# A nanobody against a Shinella DUF3606 protein

A phenylalanine on one of the target's helices was the hub of this site, contacted by all three CDR loops of the starting nanobody. The target was a DUF3606 domain-containing protein from an unclassified Shinella, possibly just one domain of it. All structures and binding effects here were computed, not measured.

Target sequence: MRQRAGSTMGHARLIYSVDEFADRYSLPLDEAADYHRRFGPDRDELDAFMATKAEADANRARLRRWKN

Starting nanobody: QVQLVESGGGVVQPGRSLRLSCAASGSGFIILLMGWYRQAPGKQRELVASIFVATGRTNYADSVKGRFTISRDNSKNTMYLQMNSLKPEDTAVYYCYANVLILSDTGPSVLKDYWGQGTQVTVSS

The two are predicted to dock like this:
């Protein structure tokens, strides 16, 4: 479950489990599992995805207020 | 919303090279990952190469490592697959793939998968 396709075990500090990722970002478990499957298990890639999504959502909110 | 258009396929002799291109067009999206998949007749579609946009990390199928290189143009939503030392077993339809965030005025961004129409690569004497 926590395995990335093609990854070998042994780099636990470089990866998230689904539970660790969900806890880190306060995500529902099903949402965390979906993101983890798509972009994980590497921490760098999951963190980069979360930062990108947060920025996209923040920019939309600022843009909506500004457009009034 | 998002369209992916592949180009660069063709018929080449073994040992030769081809470069595939995939241009992403449209508005209101952010590309998270791009990649190439291929499907030969009678076989399942398989990942060839992918690139995470934010980190630049690439992944390759074992059968193409050392021969194929995925890259992106940093000024465009275009990625490339340089295919060197082509072999008959590389013959397939190659599909561009992208995983994107779709921006929304009314809610949070949404993950979507997009596929190109495919481009034929034939490696034959």
């Amino acid at each position: 479950m926590r395995q990335r396709a093609g990854s070998t075990m042994g780099h636990a500090r470089l990866i998230y489990s689904v539970d660790e990722f969900a806890d880190r970002y306060s995500l529902p478990l099903d949402e965390a599992a979906d993101y983890h499957r798509r972009f994980g298990p590497d921490r760098d890639e999951l963190d980069a995805f979360m930062a990108t999504k947060a920025e996209a959502d923040a920019n939309r909110a600022r843009l909506r207020r500004w457009k009034n | 919303q998002v369209q992916l258009v592949e180009s660069g396929g063709g018929v080449v002799q073994p040992g030769r090279s081809l470069r595939l291109s995939c241009a992403a067009s449209g508005s209101g999206f952010i590309i998270l990952l791009m990649g190439w998949y291929r499907q030969a007749p009678g076989k399942q579609r398989e990942l060839v190469a992918s690139i995470f946009v934010a980190t630049g990390r690439t992944n390759y199928a074992d059968s193409v490592k050392g021969r194929f290189t995925i890259s992106r143009d940093n000024s465009k939503n275009t990625m490339y697959l340089q295919m060197n030392s082509l072999k008959p077993e590389d013959t397939a339809v190659y599909y561009c793939y992208a995983n994107v965030l779709i921006l929304s005025d009314t809610g949070p961004s949404v993950l979507k998968d997009y596929w190109g129409q495919g481009t034929q690569v034939t490696v034959s004497s």

Numbering runs sequentially along each chain, without an antibody scheme. That phenylalanine was target F39, and all mutations were in the binder.

## The CDR2 edge and CDR3

The first variant was R57Y+L103P+P108E. Binder R57 formed salt bridges with target D42 and E45, while L103 grazed target A56 and P108 grazed target K53, D57 and R60. Against the starting design, the variant likely lost on binding. It had no reliable pose, so removal of the salt bridges was only a possible cause.

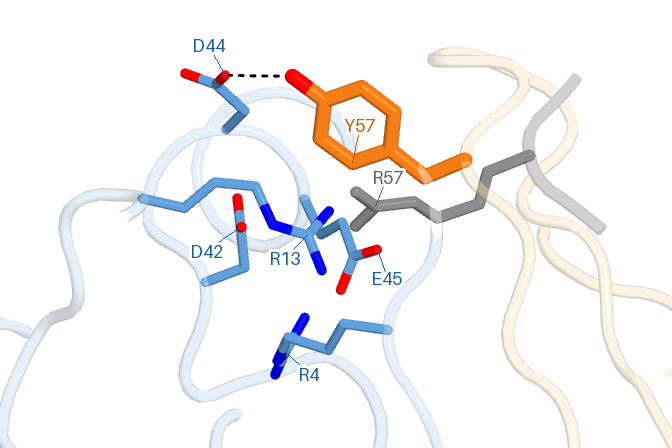
R57Y near target R4, D42 and E45, with the old side chain gray, the new one orange and target residues blue. Only one of the repeated predictions is pictured each time, with dashes for its possible hydrogen bonds; the text follows the consensus of the predictions, so the two can differ.

F52M+S109K replaced an aromatic ring lying against target F39 and E45 and a serine hydrogen-bonded to target K53 and D57. The binder bearing them fell far below the starting design in predicted binding. No dependable pose emerged, though a long lysine might fit poorly where a small hydroxyl had served.

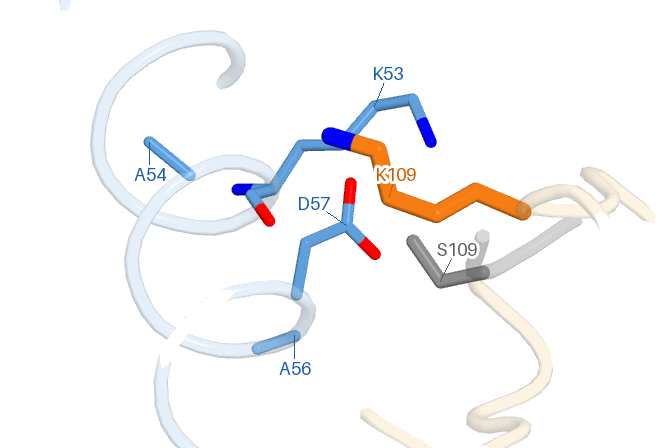
S109K laid onto the earlier design's pose, near target K53, A56 and D57.

R57P+L101F+L111I changed the salt-bridging arginine and two CDR3 leucines: L101 rested on target T52 and K53, and L111 on target Y35, R38, F39 and F49. The computed change in binding was a large decrease. The pose was uncertain, and either lost charge or altered hydrophobic shape could have contributed.

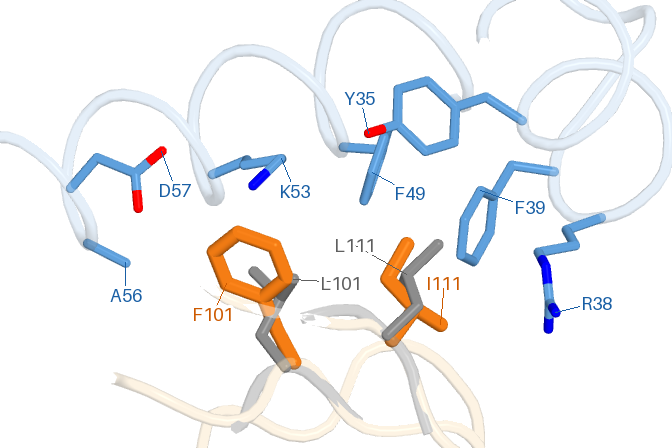
L111I and L101F laid onto the earlier design's pose, near target Y35, R38, F39, F49 and K53.

In N99D+G107V, the original asparagine lay against target F39, and the glycine's backbone hydrogen-bonded to target R60. Once these were introduced, the nanobody became a tighter binder in the prediction, and this became the working design. D99 kept the F39 contact and added a salt bridge to target R38, V107 kept the backbone bond, and binder L33 now reached F39. A matching charge with little change in size was the likeliest benefit, though it was not isolated.

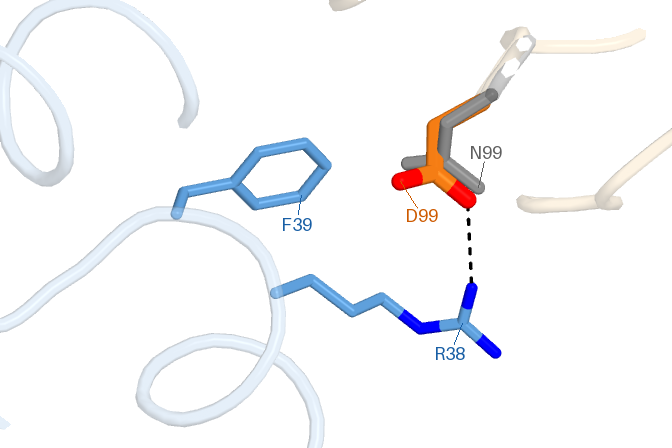
N99D beside target R38 and F39.

## The aromatic patch and its acidic neighbors

L32F+R57L altered a CDR1 leucine seated on target F39, F49 and T52, along with the arginine paired with target D42 and E45. The mutations compromised predicted affinity. F32 also reached target A48, but L57 merely lay against E45. The extra packing probably could not pay for the lost salt bridges.

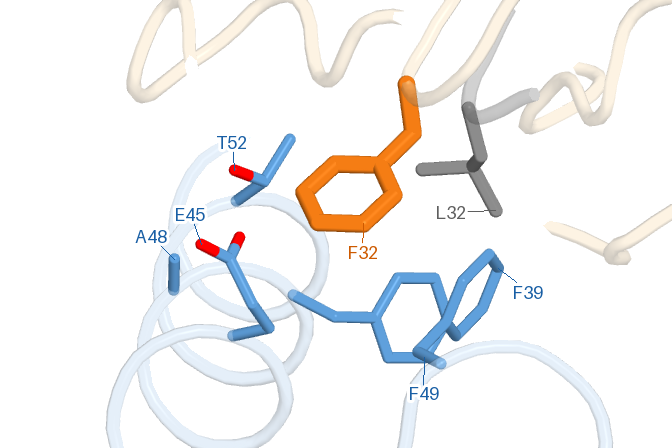
L32F among target F39, A48, F49 and T52.

L32W+L103I+T106S changed the same leucine and two residues that only brushed the target, L103 at A56 and T106 at R60 and R64. Against the working design, the variant likely lost by a wide margin. W32 kept the leucine's partners and added target A48, I103 still brushed A56, and S106 brushed only R60. These contacts did not explain the drop, although tryptophan may have crowded the patch.

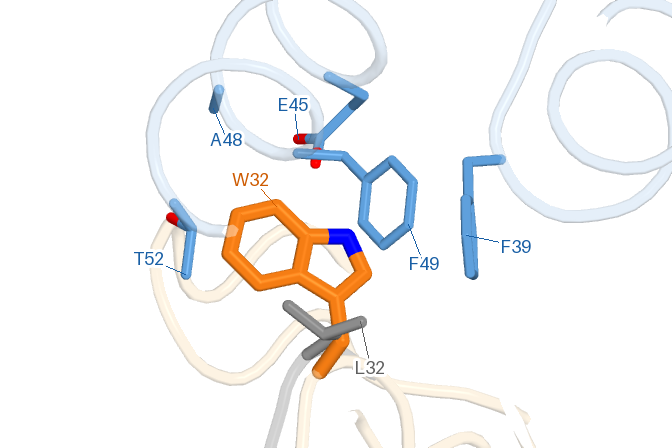
L32W among target F39, A48, F49 and T52.

R57W+D105W replaced the arginine and an aspartate that by then lay against target R64 and formed a salt bridge with target K67. The binder bearing them was predicted to underperform the working design. W57 spread over target R2, Q3, R4, D42 and E45, and W105 met target L63 and K67. Broader contact apparently did not make up for the missing charge pairs.

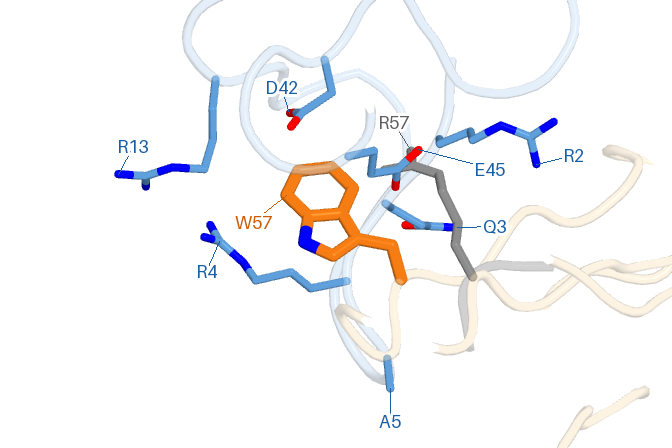
R57W near target R2, Q3, R4, D42 and E45.

R57I+S109A changed the arginine again, together with the serine bonded to target K53 and D57. Computed binding decreased. I57 touched only target R13, and A109 retained just a backbone bond to D57. Polar pairings vanished at both positions, and either loss could have mattered.

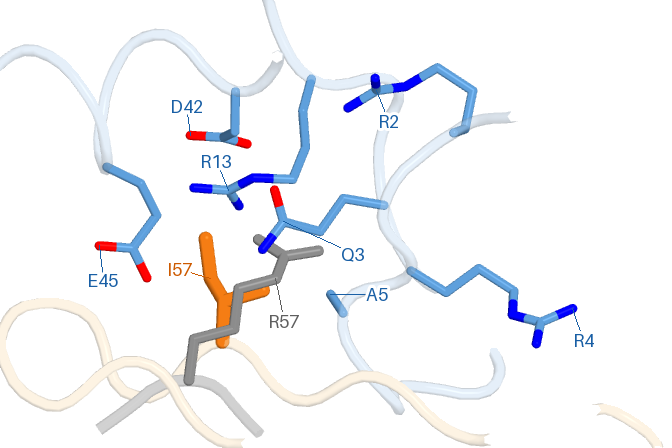
R57I near target R13, D42 and E45.

L32I+L103H+V107G altered the leucine on target F39, F49 and T52, the leucine grazing target A56, and the valine whose backbone bonded to target R60. With them, the nanobody was modelled as a tighter binder and became the working design. I32 kept the same partners, H103 settled against R60, the restored G107 only skimmed it, and binder L101 gained target F49. Better packing may have helped, but no single mutation could take the credit.

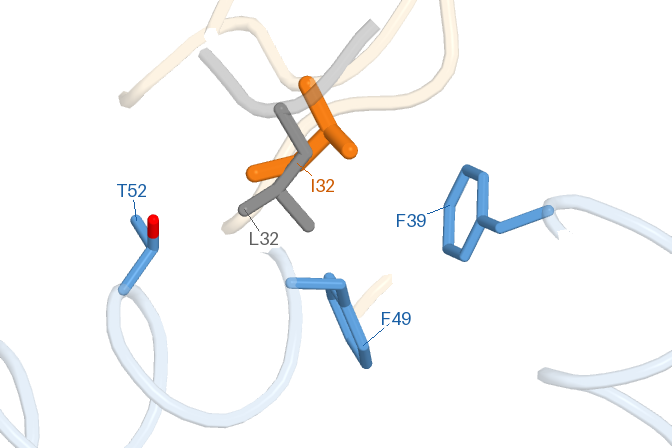
L32I against target F39, F49 and T52.

I32S+G107I replaced that isoleucine on the aromatic patch and the glycine skimming target R60. The mutations severely compromised expected affinity, and no reliable pose was found. Since valine had been tolerated at binder position 107, a small polar serine facing the target's phenylalanines was the stronger suspect.

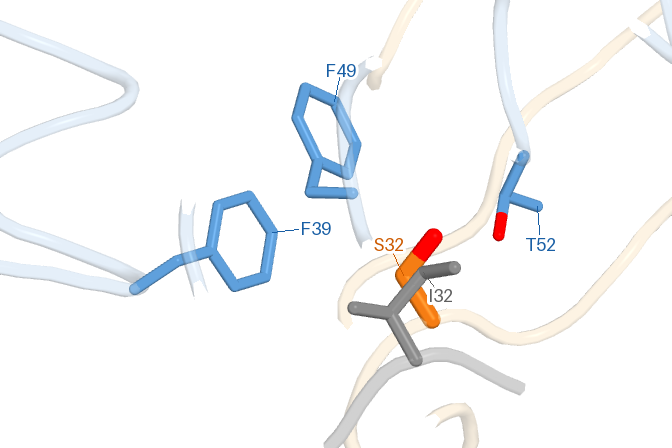
I32S near target F39, F49 and T52.

T55Q+R57I changed two CDR2 residues, a threonine hydrogen-bonded to target E45 and the arginine paired with target D42 and E45. Against the working design, the variant likely lost heavily. The pose shifted: Q55 met target A48, I57 only rested on E45, and binder F52 left target A48 and F49, though binder I30 gained target W66. The polar bonds had probably helped hold CDR2 in place.

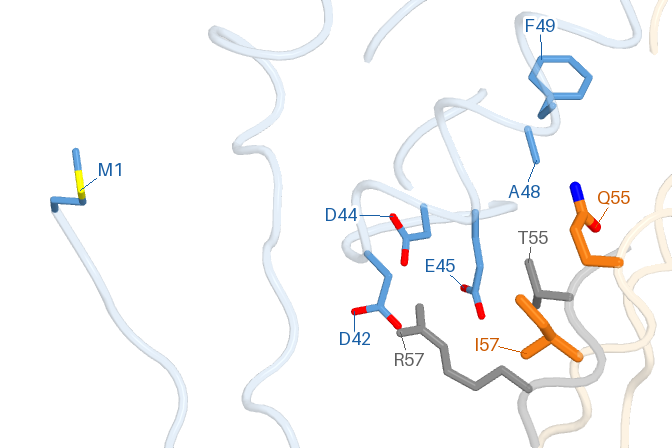
R57I and T55Q near target D42, E45, A48 and F49.

## The core under CDR3 and CDR1

In L101I+P108I, the leucine had lain on target F49, T52 and K53, and the proline had lightly touched target K53 and D57. The binder bearing them underperformed the working design in the prediction. I101 lost T52, while I108 pressed against D57. Earlier branching may have shortened the reach of residue 101, or the loop may have missed proline's rigidity.

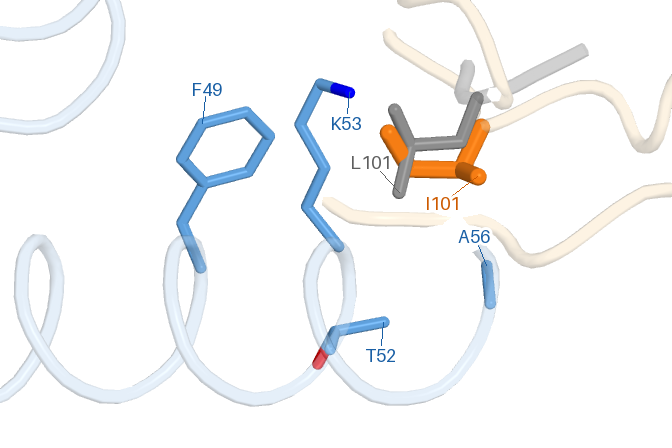
L101I near target F49, T52 and K53.

L101E+D113E changed that leucine and an aspartate salt-bridged to target R38. Computed binding fell sharply, with no trustworthy pose. D113E preserved the charge, so placing a carboxylate against target F49 seemed the more probable cause.

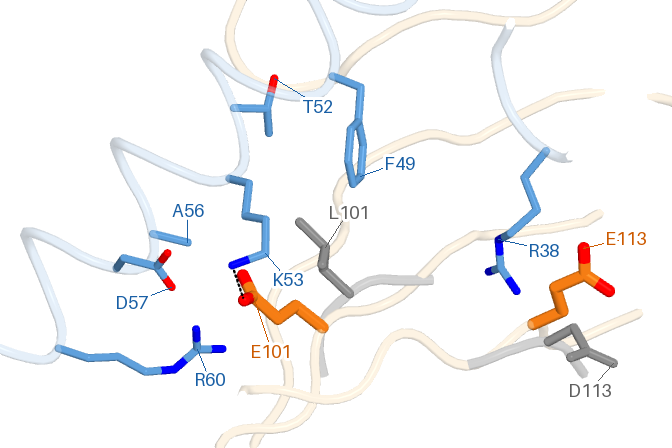
L101E and D113E near target R38, F49, T52 and K53.

D99L+D113T replaced both aspartates paired with target R38, of which D99 also touched target F39. Once they were introduced, the nanobody was expected to be a much weaker binder. Its pose was unresolved, but leaving R38 without these acidic partners was a plausible reason.

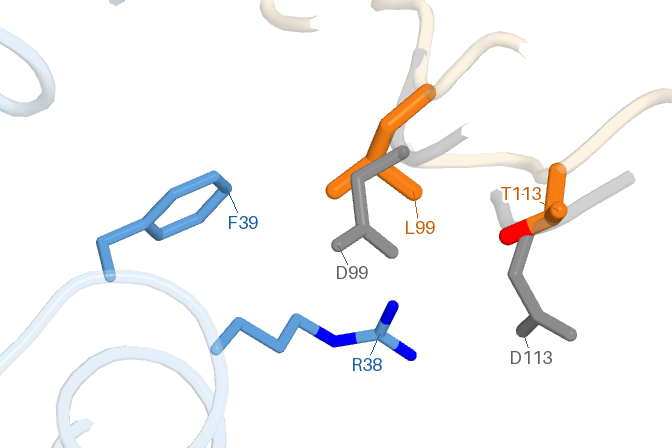
D99L and D113T near target R38 and F39.

I32G+L33G+Y97T altered I32 on target F39, F49 and T52, L33 on F39, and a tyrosine that grazed target R38. The mutations greatly reduced predicted affinity. The glycines scarcely reached F39, T97 made no consistent contact, and the pose moved, costing binder F52, L101 and S109 some of their contacts. Stripping the hydrophobic cover from F39 probably unsettled the wider interface.

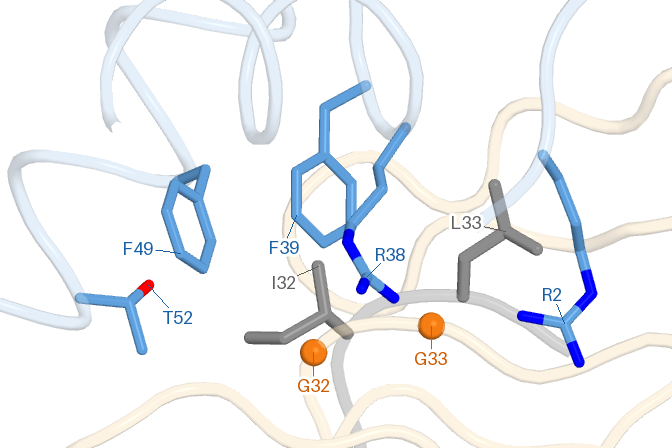
I32G and L33G near target F39, F49 and T52.

## The rims of the site

R57K+D105W replaced the arginine paired with target D42 and E45 and an aspartate whose backbone now bonded to target R60. Against the working design, the variant likely won on binding, and it was carried forward. K57 kept the D42 salt bridge and lay against E45, while W105 covered target A61 and L63. Binder H103 gained L63 and a hydrogen bond to the R60 backbone, and binder I30 reached target W66. D105W had lost when paired with R57W, which suggested that retaining the positive charge mattered, although the backgrounds also differed.

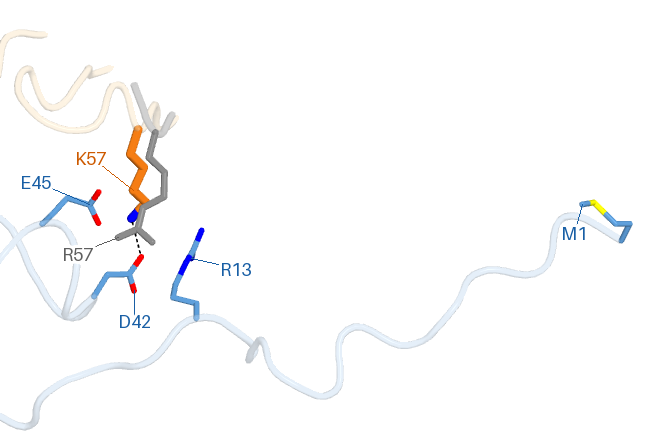
R57K near target D42 and E45.

G26R+L33P changed a CDR1 glycine whose backbone bonded to target N68 and the leucine on target F39. The binder bearing them was predicted to fall far short of the working design. R26 had no stable contact, while P33 still touched F39. Binder I30 traded target W66 for T52, and binder F52 lost target A48 and F49. Losing a flexible glycine or adding a rigid proline could have reshaped CDR1.

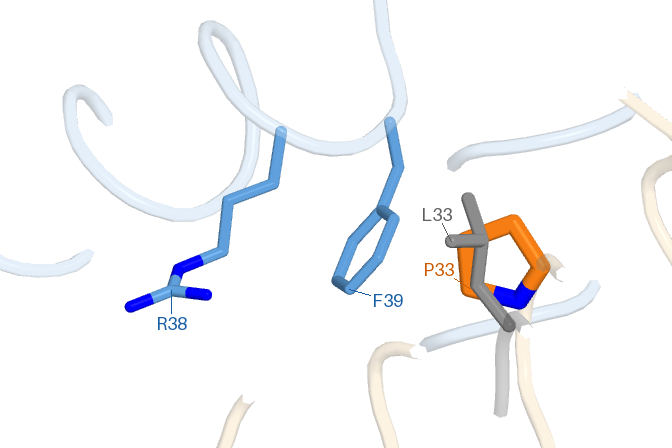
L33P beside target R38 and F39.

## The whole interface

The best design carried L32I+R57K+N99D+L103H+D105W. Its predicted binding was far better than the start's, with a confidently modelled interface.

Final nanobody: QVQLVESGGGVVQPGRSLRLSCAASGSGFIIILMGWYRQAPGKQRELVASIFVATGKTNYADSVKGRFTISRDNSKNTMYLQMNSLKPEDTAVYYCYADVLIHSWTGPSVLKDYWGQGTQVTVSS

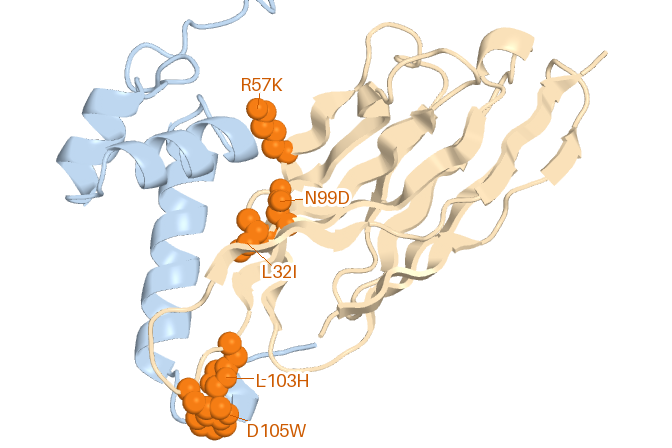
The final complex, with the target pale blue, the binder pale orange and side chains that differ from the start as orange spheres.

The predictions favored a hydrophobic cover over target F39 and F49, supplied by binder I32, L33, F52, L101 and L111. Position 32 fared best with a medium aliphatic side chain. Around this core, they favored aspartates at binder 99 and 113 for target R38, a positive residue at 57 for target D42, and small hydroxyls at 55 for target E45 and at 109 for target K53 and D57. Binder H103 and W105 suited the target's stretch from R60 to W66, and G26 bonded to target N68.

Every variant changed several positions, so individual preferences remained inferences. The predictions argued against uncharged residues at binder 57, tiny or aromatic ones at 32, charge at 101 and proline at 33, and against trading salt bridges for more contact area.